Side-chain swaps in a minibinder against TsaE

The target was the tRNA threonylcarbamoyladenosine biosynthesis protein TsaE, from the Terrabacteria group.

Target sequence: MKHEFKSISADQTIEFGKRLAALLKLGDIVLLTGDLGAGKTTITKGIAKGLNITEKVNSPTFNILKIYLKGDKPLFHIDAYRLEDDKRDIGLDEYIGEAGITVIEWPMYIKHLVPSEALEIKITHCDLTSRNIVISGSGHYTKVVSVIAKEFK

Starting binder sequence: RKFELTEEQKQKVAELMIEIIEKNGLEYEGDNISQAFLEALQIVLGLDFQEVLKLQRSPPNFVDIYFEIADMMYEKLNQ

Computed backbone of the complex, before any changes:
Amino acid sequence: MKHEFKSISADQTIEFGKRLAALLKLGDIVLLTGDLGAGKTTITKGIAKGLNITEKVNSPTFNILKIYLKGDKPLFHIDAYRLEDDKRDIGLDEYIGEAGITVIEWPMYIKHLVPSEALEIKITHCDLTSRNIVISGSGHYTKVVSVIAKEFK
Amino acid sequence: RKFELTEEQKQKVAELMIEIIEKNGLEYEGDNISQAFLEALQIVLGLDFQEVLKLQRSPPNFVDIYFEIADMMYEKLNQ
């Protein structure tokens, strides 16, 4: 199932992430792709907010992985861009699965670790302030996409 | 075609990214850095936002150039 909608501001992108968090379960995997500067980390901040994580959520770009344990569910935030050549054996597979909610930016760089069922989100620029968001998923993620499709048009 | 910048252009983009982030009171994180890159690139190349979006979506190496320049930016911050 696939749904496409427009976010007109960072606040709406955060609200989307917050709503998404209420629909996610332990072991769920969110894959973030799209344009540079479009809002992959902004969606992640929304998810963290929906999980009641009070820690500051920053992109893990230089650290590859950031772990947030103190919310309603653990959040594992991965930026996979830098992984292929340098960090093959850092145990990322233990953070992809049942232990928490996993959010992966640039998932194509660790495609071998990503299960066939995952929630996919692509965010791209429409203009300076607005974004196009495409959410898609199969299996149990179909219900997540269906709920988002009713609430975000 | 590959997207290319001269070394002088890369250095100028990195310098402008720092200026943009600091001027706006932003932290050096994810979307702030990439948005600063897109704005700096507009300035250095004399392009509007839609023209920079086309560059991002056409050449296969655009993102590689971004991360190279982001590394240069961080090197300047650590000096």

All structures and changes in affinity described here were computed, and none was measured at the bench.

Round 1 swapped E to D at position 29, L to P at position 53 and Y to A at position 74 of the binder. Predicted affinity was lower. D29 kept the salt bridge to target K45, while P53 and A74 still touched target H125 and F62, respectively. These contacts did little to explain the result, although proline may have strained the binder's third helix. The starting design remained the parent sequence.

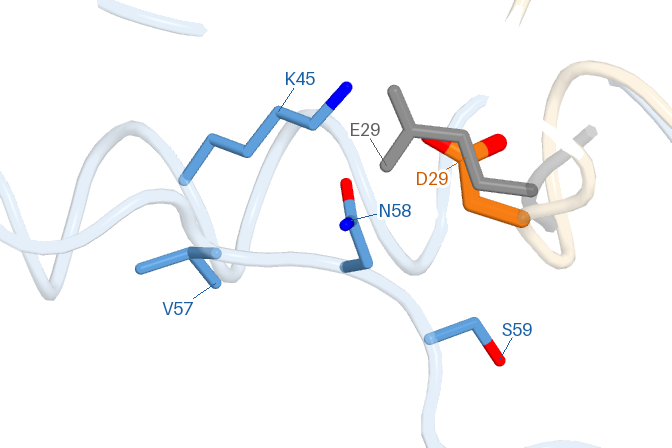
E to D at binder position 29 beside target K45 and N58, with the old side chain gray, the new one orange and target residues blue. Dashes in these pictures mark polar contacts in a single prediction; the text goes by what most predictions agree on, which may be fewer bonds.

In round 2, S to I at position 34 and R to K at position 57 lowered predicted affinity, and neither was kept. Lacking a hydroxyl, I34 lost the hydrogen bond to the backbone of target G37. R57 had bridged to target D35 and bonded to the backbone of H125, whereas the shorter lysine made no lasting contact. Either loss could have been responsible.

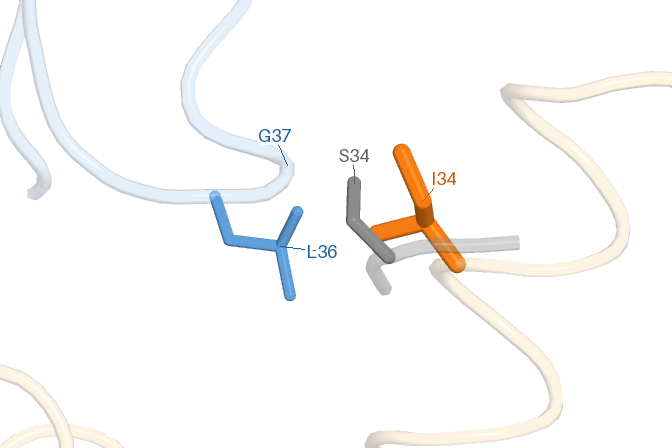
S to I at binder position 34, with target L36 and G37.

Round 3 paired E to D at position 29 with D to G at position 71. Predicted affinity was essentially unchanged, and the parent sequence stood. G71, in the fourth helix, gave up a salt bridge to target R82. Meanwhile D29 held target K45 and reached T41, and binder D31 gained hydrogen bonds to the target backbone at G39 and K40. Gains and losses may have cancelled.

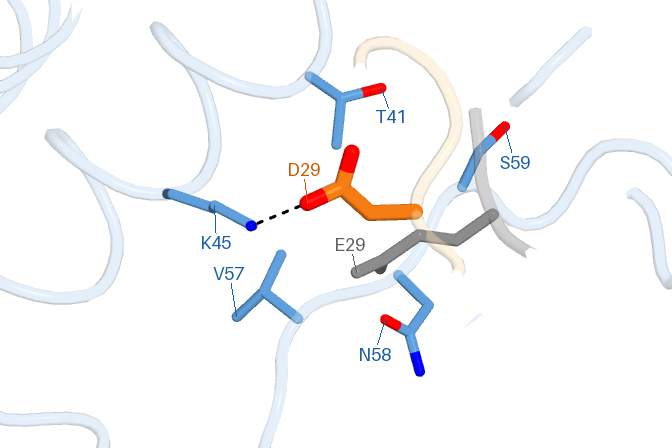
E to D at binder position 29, with target T41, K45 and N58.

Round 4 swapped Q to Y at position 35, F to S at position 49 and V to L at position 63. Predicted affinity was much lower, and the swaps were discarded. In the parent sequence, Q35 had bonded to target G37, F49 had rested against H125, D127 and L128, and V63 had fitted against L36, Y81 and W106. The variant could not be placed reliably on the target, so its contacts offered no explanation.

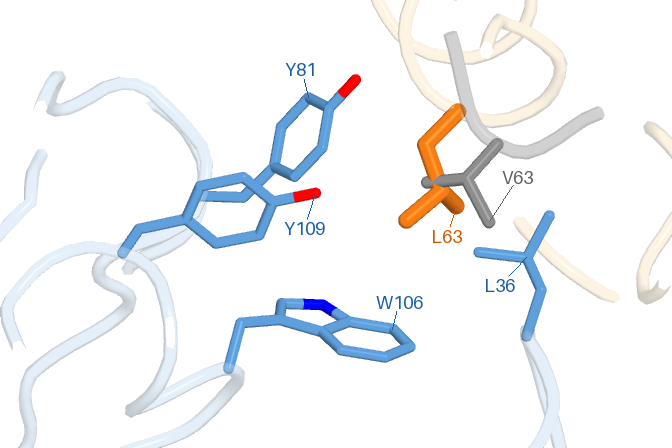
V to L at binder position 63, with target L36, Y81, W106 and Y109.

Round 5 combined S to E at position 34, P to D at position 59 and Y to Q at position 74. Predicted affinity was higher, and this became the parent sequence. From the second helix, E34 preserved serine's contacts with target L36 and G37 and added a salt bridge to K40, despite lying near the like-charged E105. Position 59 stayed clear of the target, and Q74 still met target F62. The new bridge was a plausible cause, though it was not isolated.

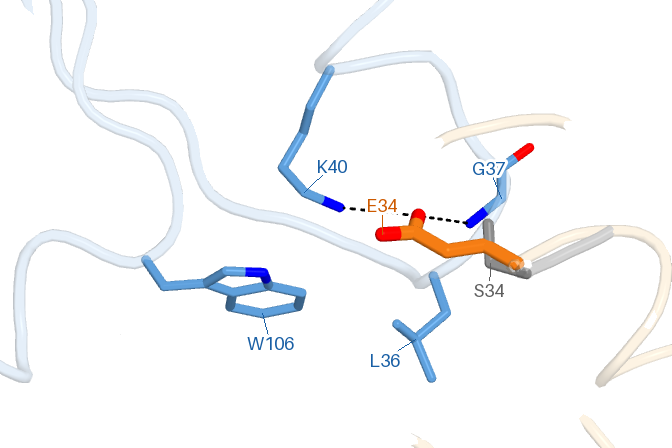
S to E at binder position 34, with target L36, G37 and K40.

With L to Y at position 38 and F to V at position 67, round 6 gave much lower predicted affinity and was rejected. Y38 stayed against target L36, adding a hydrogen bond to its backbone and a contact with H125. V67 touched target Y81 but no longer reached W106. Removing a ring from this aromatic patch may have outweighed the gains, or tyrosine may have been too bulky at position 38.

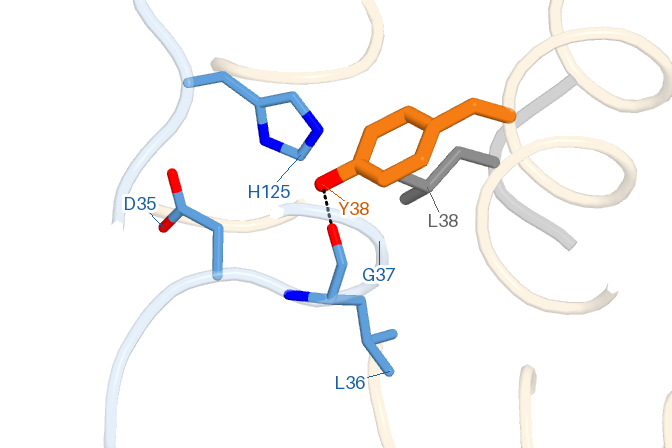
L to Y at binder position 38, with target D35, L36, G37 and H125.

Round 7 swapped E to I at position 34, F to V at position 37 and R to K at position 57. Predicted affinity fell far below that of the parent sequence, which was retained. I34 lost the polar links to target G37 and K40, and V37 fell short of target L36. K57 bonded to the backbone of target H125 but did not bridge to D35. Each swap thus loosened the hold on the same target loop or its adjoining helix.

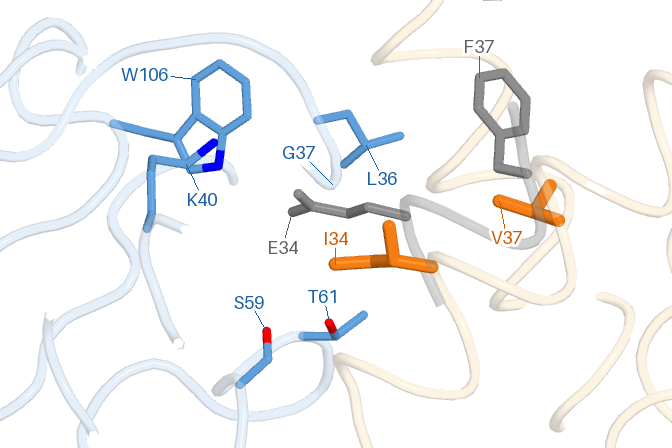
E to I at binder position 34 and F to V at position 37, with target L36, G37 and K40.

In round 8, the swaps were E to H at position 34 and V to M at position 63. Predicted affinity was again much lower, and both were dropped. H34 lay against target L36 and G37 without the hydrogen bond or the K40 salt bridge. M63 kept target Y81 and W106 and also reached L36, so the missing carboxylate was the more visible loss, although crowding by methionine could not be excluded.

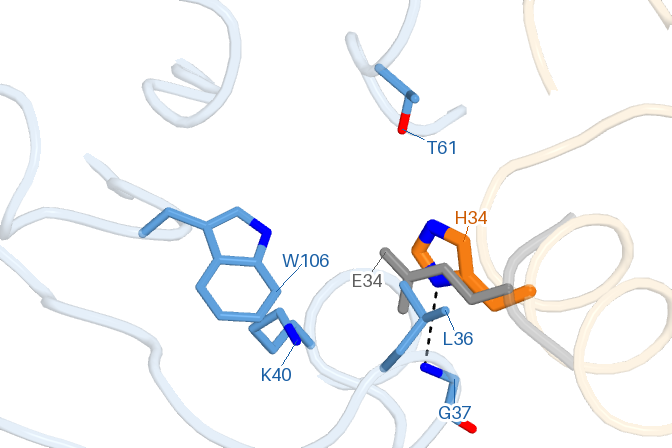
E to H at binder position 34, with target L36, G37 and K40.

Round 9 introduced G to N at position 30, E to M at position 34 and Q to E at position 74. The result was a much lower predicted affinity, leaving the parent sequence in place. N30 formed hydrogen bonds to target S59 and T61, which glycine had only grazed, and E74 stayed against target F62. M34, however, lost the polar links to target G37 and K40. The repeated pattern suggested that nonpolar contact could not replace glutamate here.

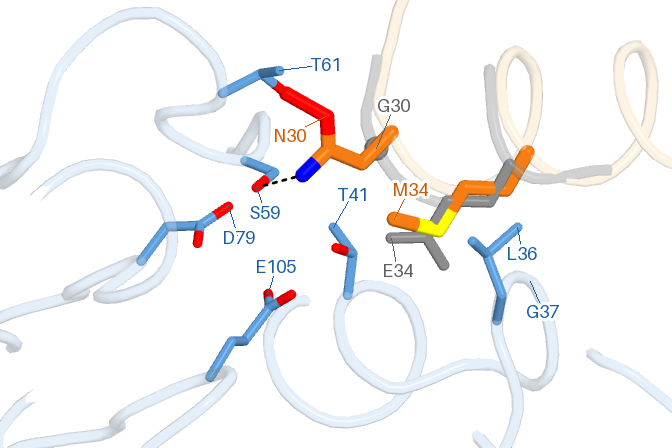
E to M at binder position 34 and G to N at position 30, with target L36, G37, S59 and T61.

Round 10 swapped L to E at position 26 and Q to M at position 74. Predicted affinity stayed about level, and the swaps were not adopted. Loop position 26 had no stable contact with the target in either form, and M74 met target F62 as glutamine had. Both positions appeared fairly tolerant.

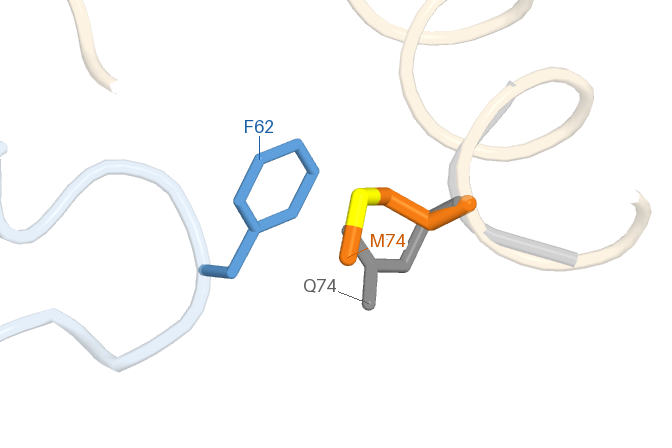
Q to M at binder position 74, with target F62.

For round 11, D to P at position 31 and M to Q at position 73, predicted affinity was lower, and the parent sequence was kept. D31 had hydrogen-bonded to the backbone of target T41 and T42 and to the T42 side chain. A carboxylate suits the exposed backbone amides at the start of a helix like this one, whereas proline merely touched T41. Binder E34 also lost its bridge to target K40, and Q73 lost methionine's contact with target F62.

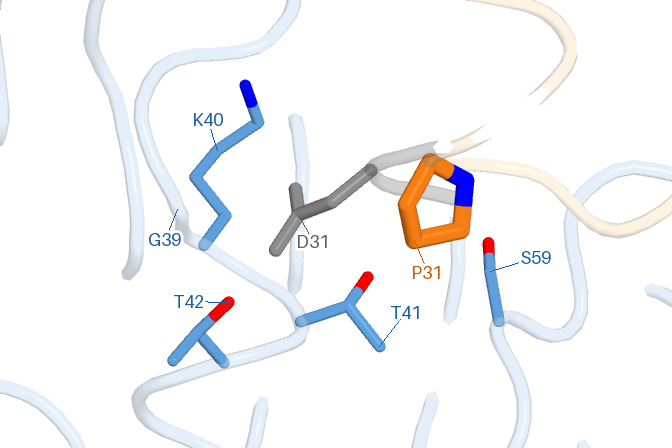
D to P at binder position 31, with target G39, K40, T41 and T42.

Round 12 swapped L to A at position 38 and F to L at position 67. Predicted affinity dropped sharply, and neither swap was carried forward. A38 no longer reached target L36, while L67 touched Y81 and R82 but lost W106. As in round 6, both positions changed together, so the importance of leucine and phenylalanine could not be separated.

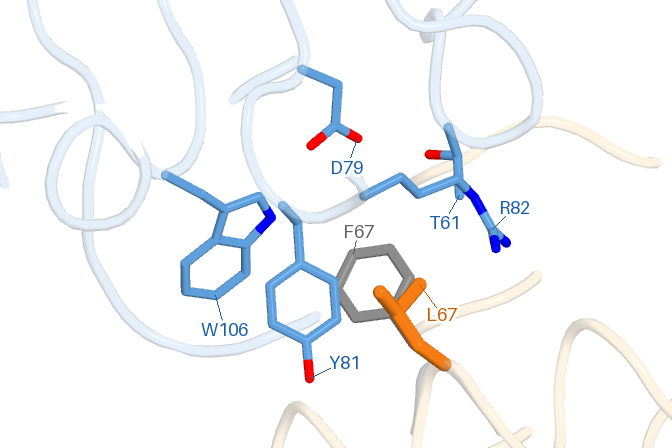
F to L at binder position 67, with target Y81, R82 and W106.

In round 13, E to S at position 29 and A to R at position 70 gave lower predicted affinity and were set aside. Neutral S29 could not form the salt bridge to target K45. R70 left target F62 and bridged to D79, but brought its positive charge near target R82. Binder V63 and D64 also lost their contacts with target Y81, suggesting that the long arginine disturbed the fit of the fourth helix.

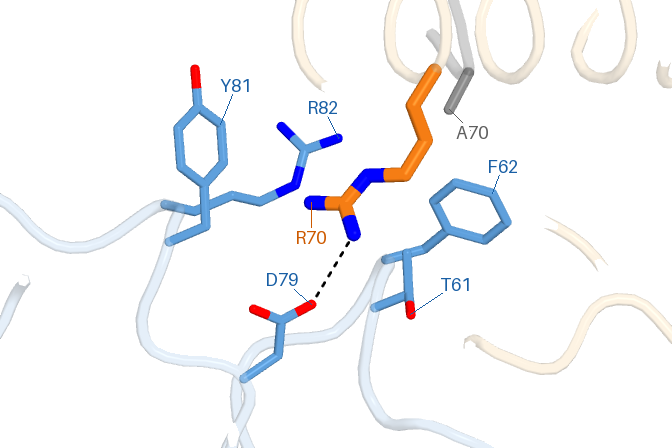
A to R at binder position 70, with target T61, F62, D79 and R82.

Round 14 joined E to D at position 29 with Q to L at position 35. Predicted affinity rose, and the variant became the parent sequence. D29 retained the salt bridge to target K45, and L35 lay against target G37 without glutamine's hydrogen bond. Binder D31 gained a bond to the backbone of target K40, as in round 3. The shorter acid may have helped seat its neighbour, but it had also appeared in variants that did not improve, and leucine may have contributed.

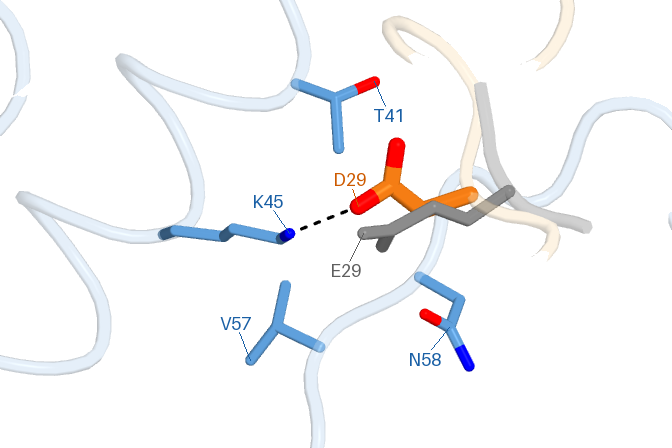
E to D at binder position 29, with target T41, K45 and N58.

Round 15 swapped Q to H at position 56 and I to V at position 69. Predicted affinity was higher, and both entered the parent sequence. In the third helix, H56 reproduced glutamine's contacts with target D35 and L36, including the hydrogen bond to the L36 backbone. Position 69 remained away from the target. The contacts did not explain the gain, though the more rigid histidine may have fitted the loop better.

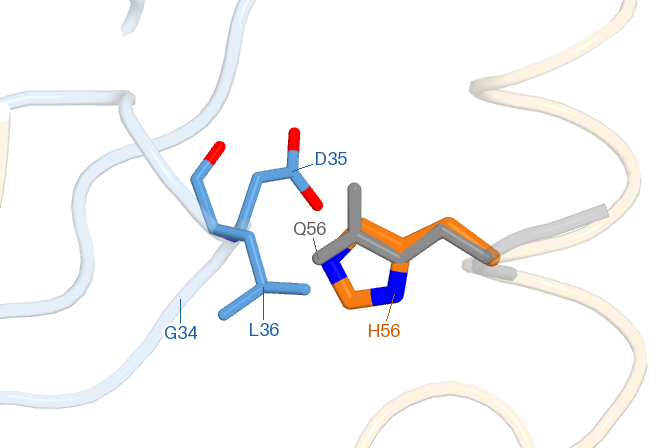
Q to H at binder position 56, with target G34, D35 and L36.

Round 16, with H to S at position 56 and Q to I at position 74, had lower predicted affinity and was not retained. S56 lost its hold on target D35 and L36, probably because it was too short. I74 still touched target F62, although binder A70 no longer did. Position 56 was the likelier source of the decline.

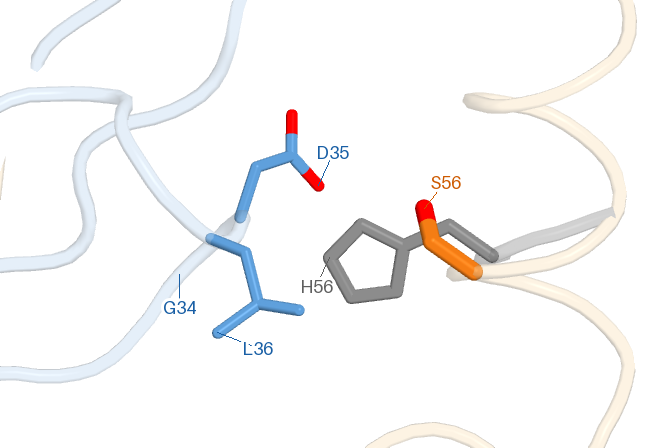
H to S at binder position 56, with target G34, D35 and L36.

Round 17 swapped I to L at position 33 and H to Y at position 56. Predicted affinity was far lower, so the parent sequence stood. L33 made fuller contact with target F62, but Y56 touched only D35, losing both the contact with L36 and the bond to its backbone. Tyrosine's hydroxyl may have projected too far to replace histidine's ring nitrogen.

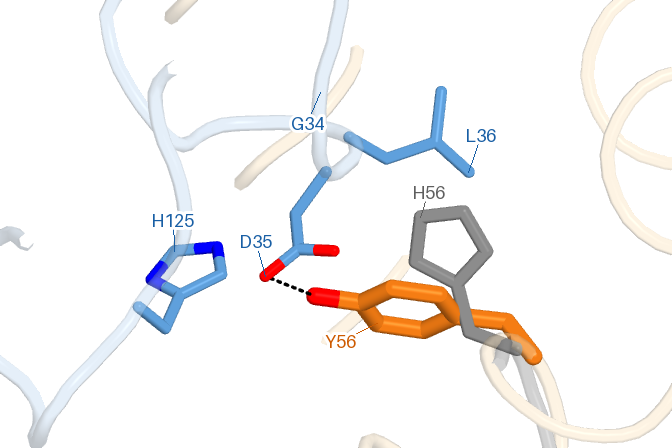
H to Y at binder position 56, with target D35, L36 and H125.

Round 18 combined D to E at position 29, H to Q at position 56 and R to H at position 57. Predicted affinity was lower, and the swaps were rejected. E29 kept the bridge to target K45, and Q56 matched histidine's contacts, but binder D31 lost its bonds to the backbone of target K40 and T41. H57 offered target D35 a hydrogen bond in place of arginine's salt bridge and no longer bonded to H125.

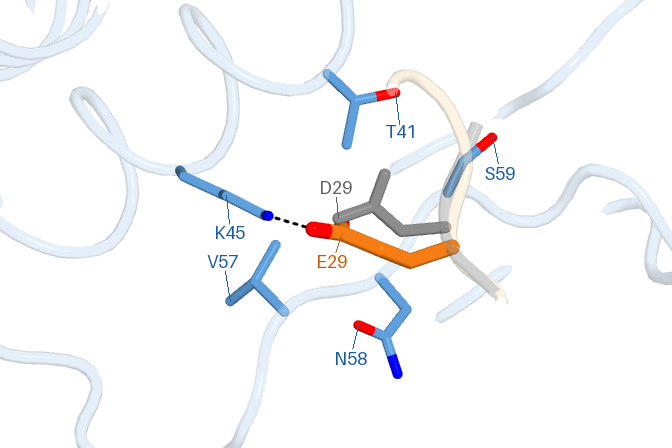
D to E at binder position 29, with target T41, K45 and N58.

The best design overall was the parent sequence from round 15, carrying the swaps of rounds 5, 14 and 15. Its predicted affinity was much higher than that of the starting design, and its interface was modelled with confidence.

Final binder sequence: RKFELTEEQKQKVAELMIEIIEKNGLEYDGDNIELAFLEALQIVLGLDFQEVLKLHRSDPNFVDIYFEVADMMQEKLNQ

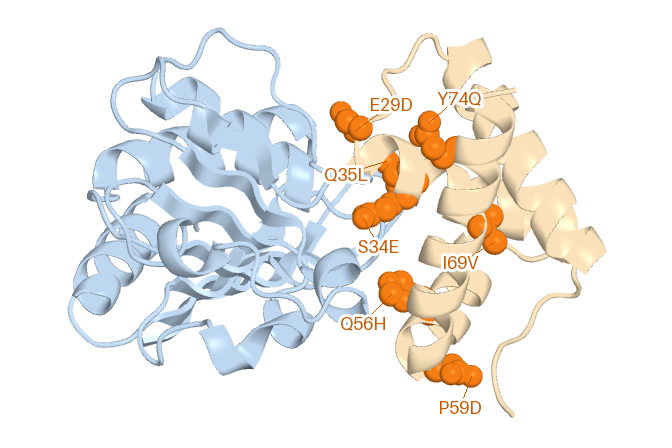
The final complex, with the target pale blue, the binder pale orange and side chains that differ from the start shown as orange spheres.

Because swaps were always made in groups, preferences at single positions remained inferences. The predictions favored acidic binder residues along the target stretch from G37 to K45: an acid at position 29 for K45, aspartate at 31 for the backbone from K40 to T42, and glutamate at 34 for G37 and K40. They favored surrounding target L36 with hydrophobic side chains, including binder F37 and L38. Position 56 suited a medium-sized hydrogen-bond donor for the L36 backbone, histidine in the best design, and position 57 suited arginine for target D35 and H125. Binder V63 and F67 covered target Y81 and W106, while position 74 met target F62 with a range of side chains.

The predictions disfavored removing the acids at positions 29, 31 and 34, shrinking F37 or F67, replacing L38 or R57, and placing serine or tyrosine at position 56. Proline at helical positions 31 and 53 and arginine at position 70 also appeared only in variants with lower predicted affinity, and new polar contacts elsewhere did not make up for losing the established ones.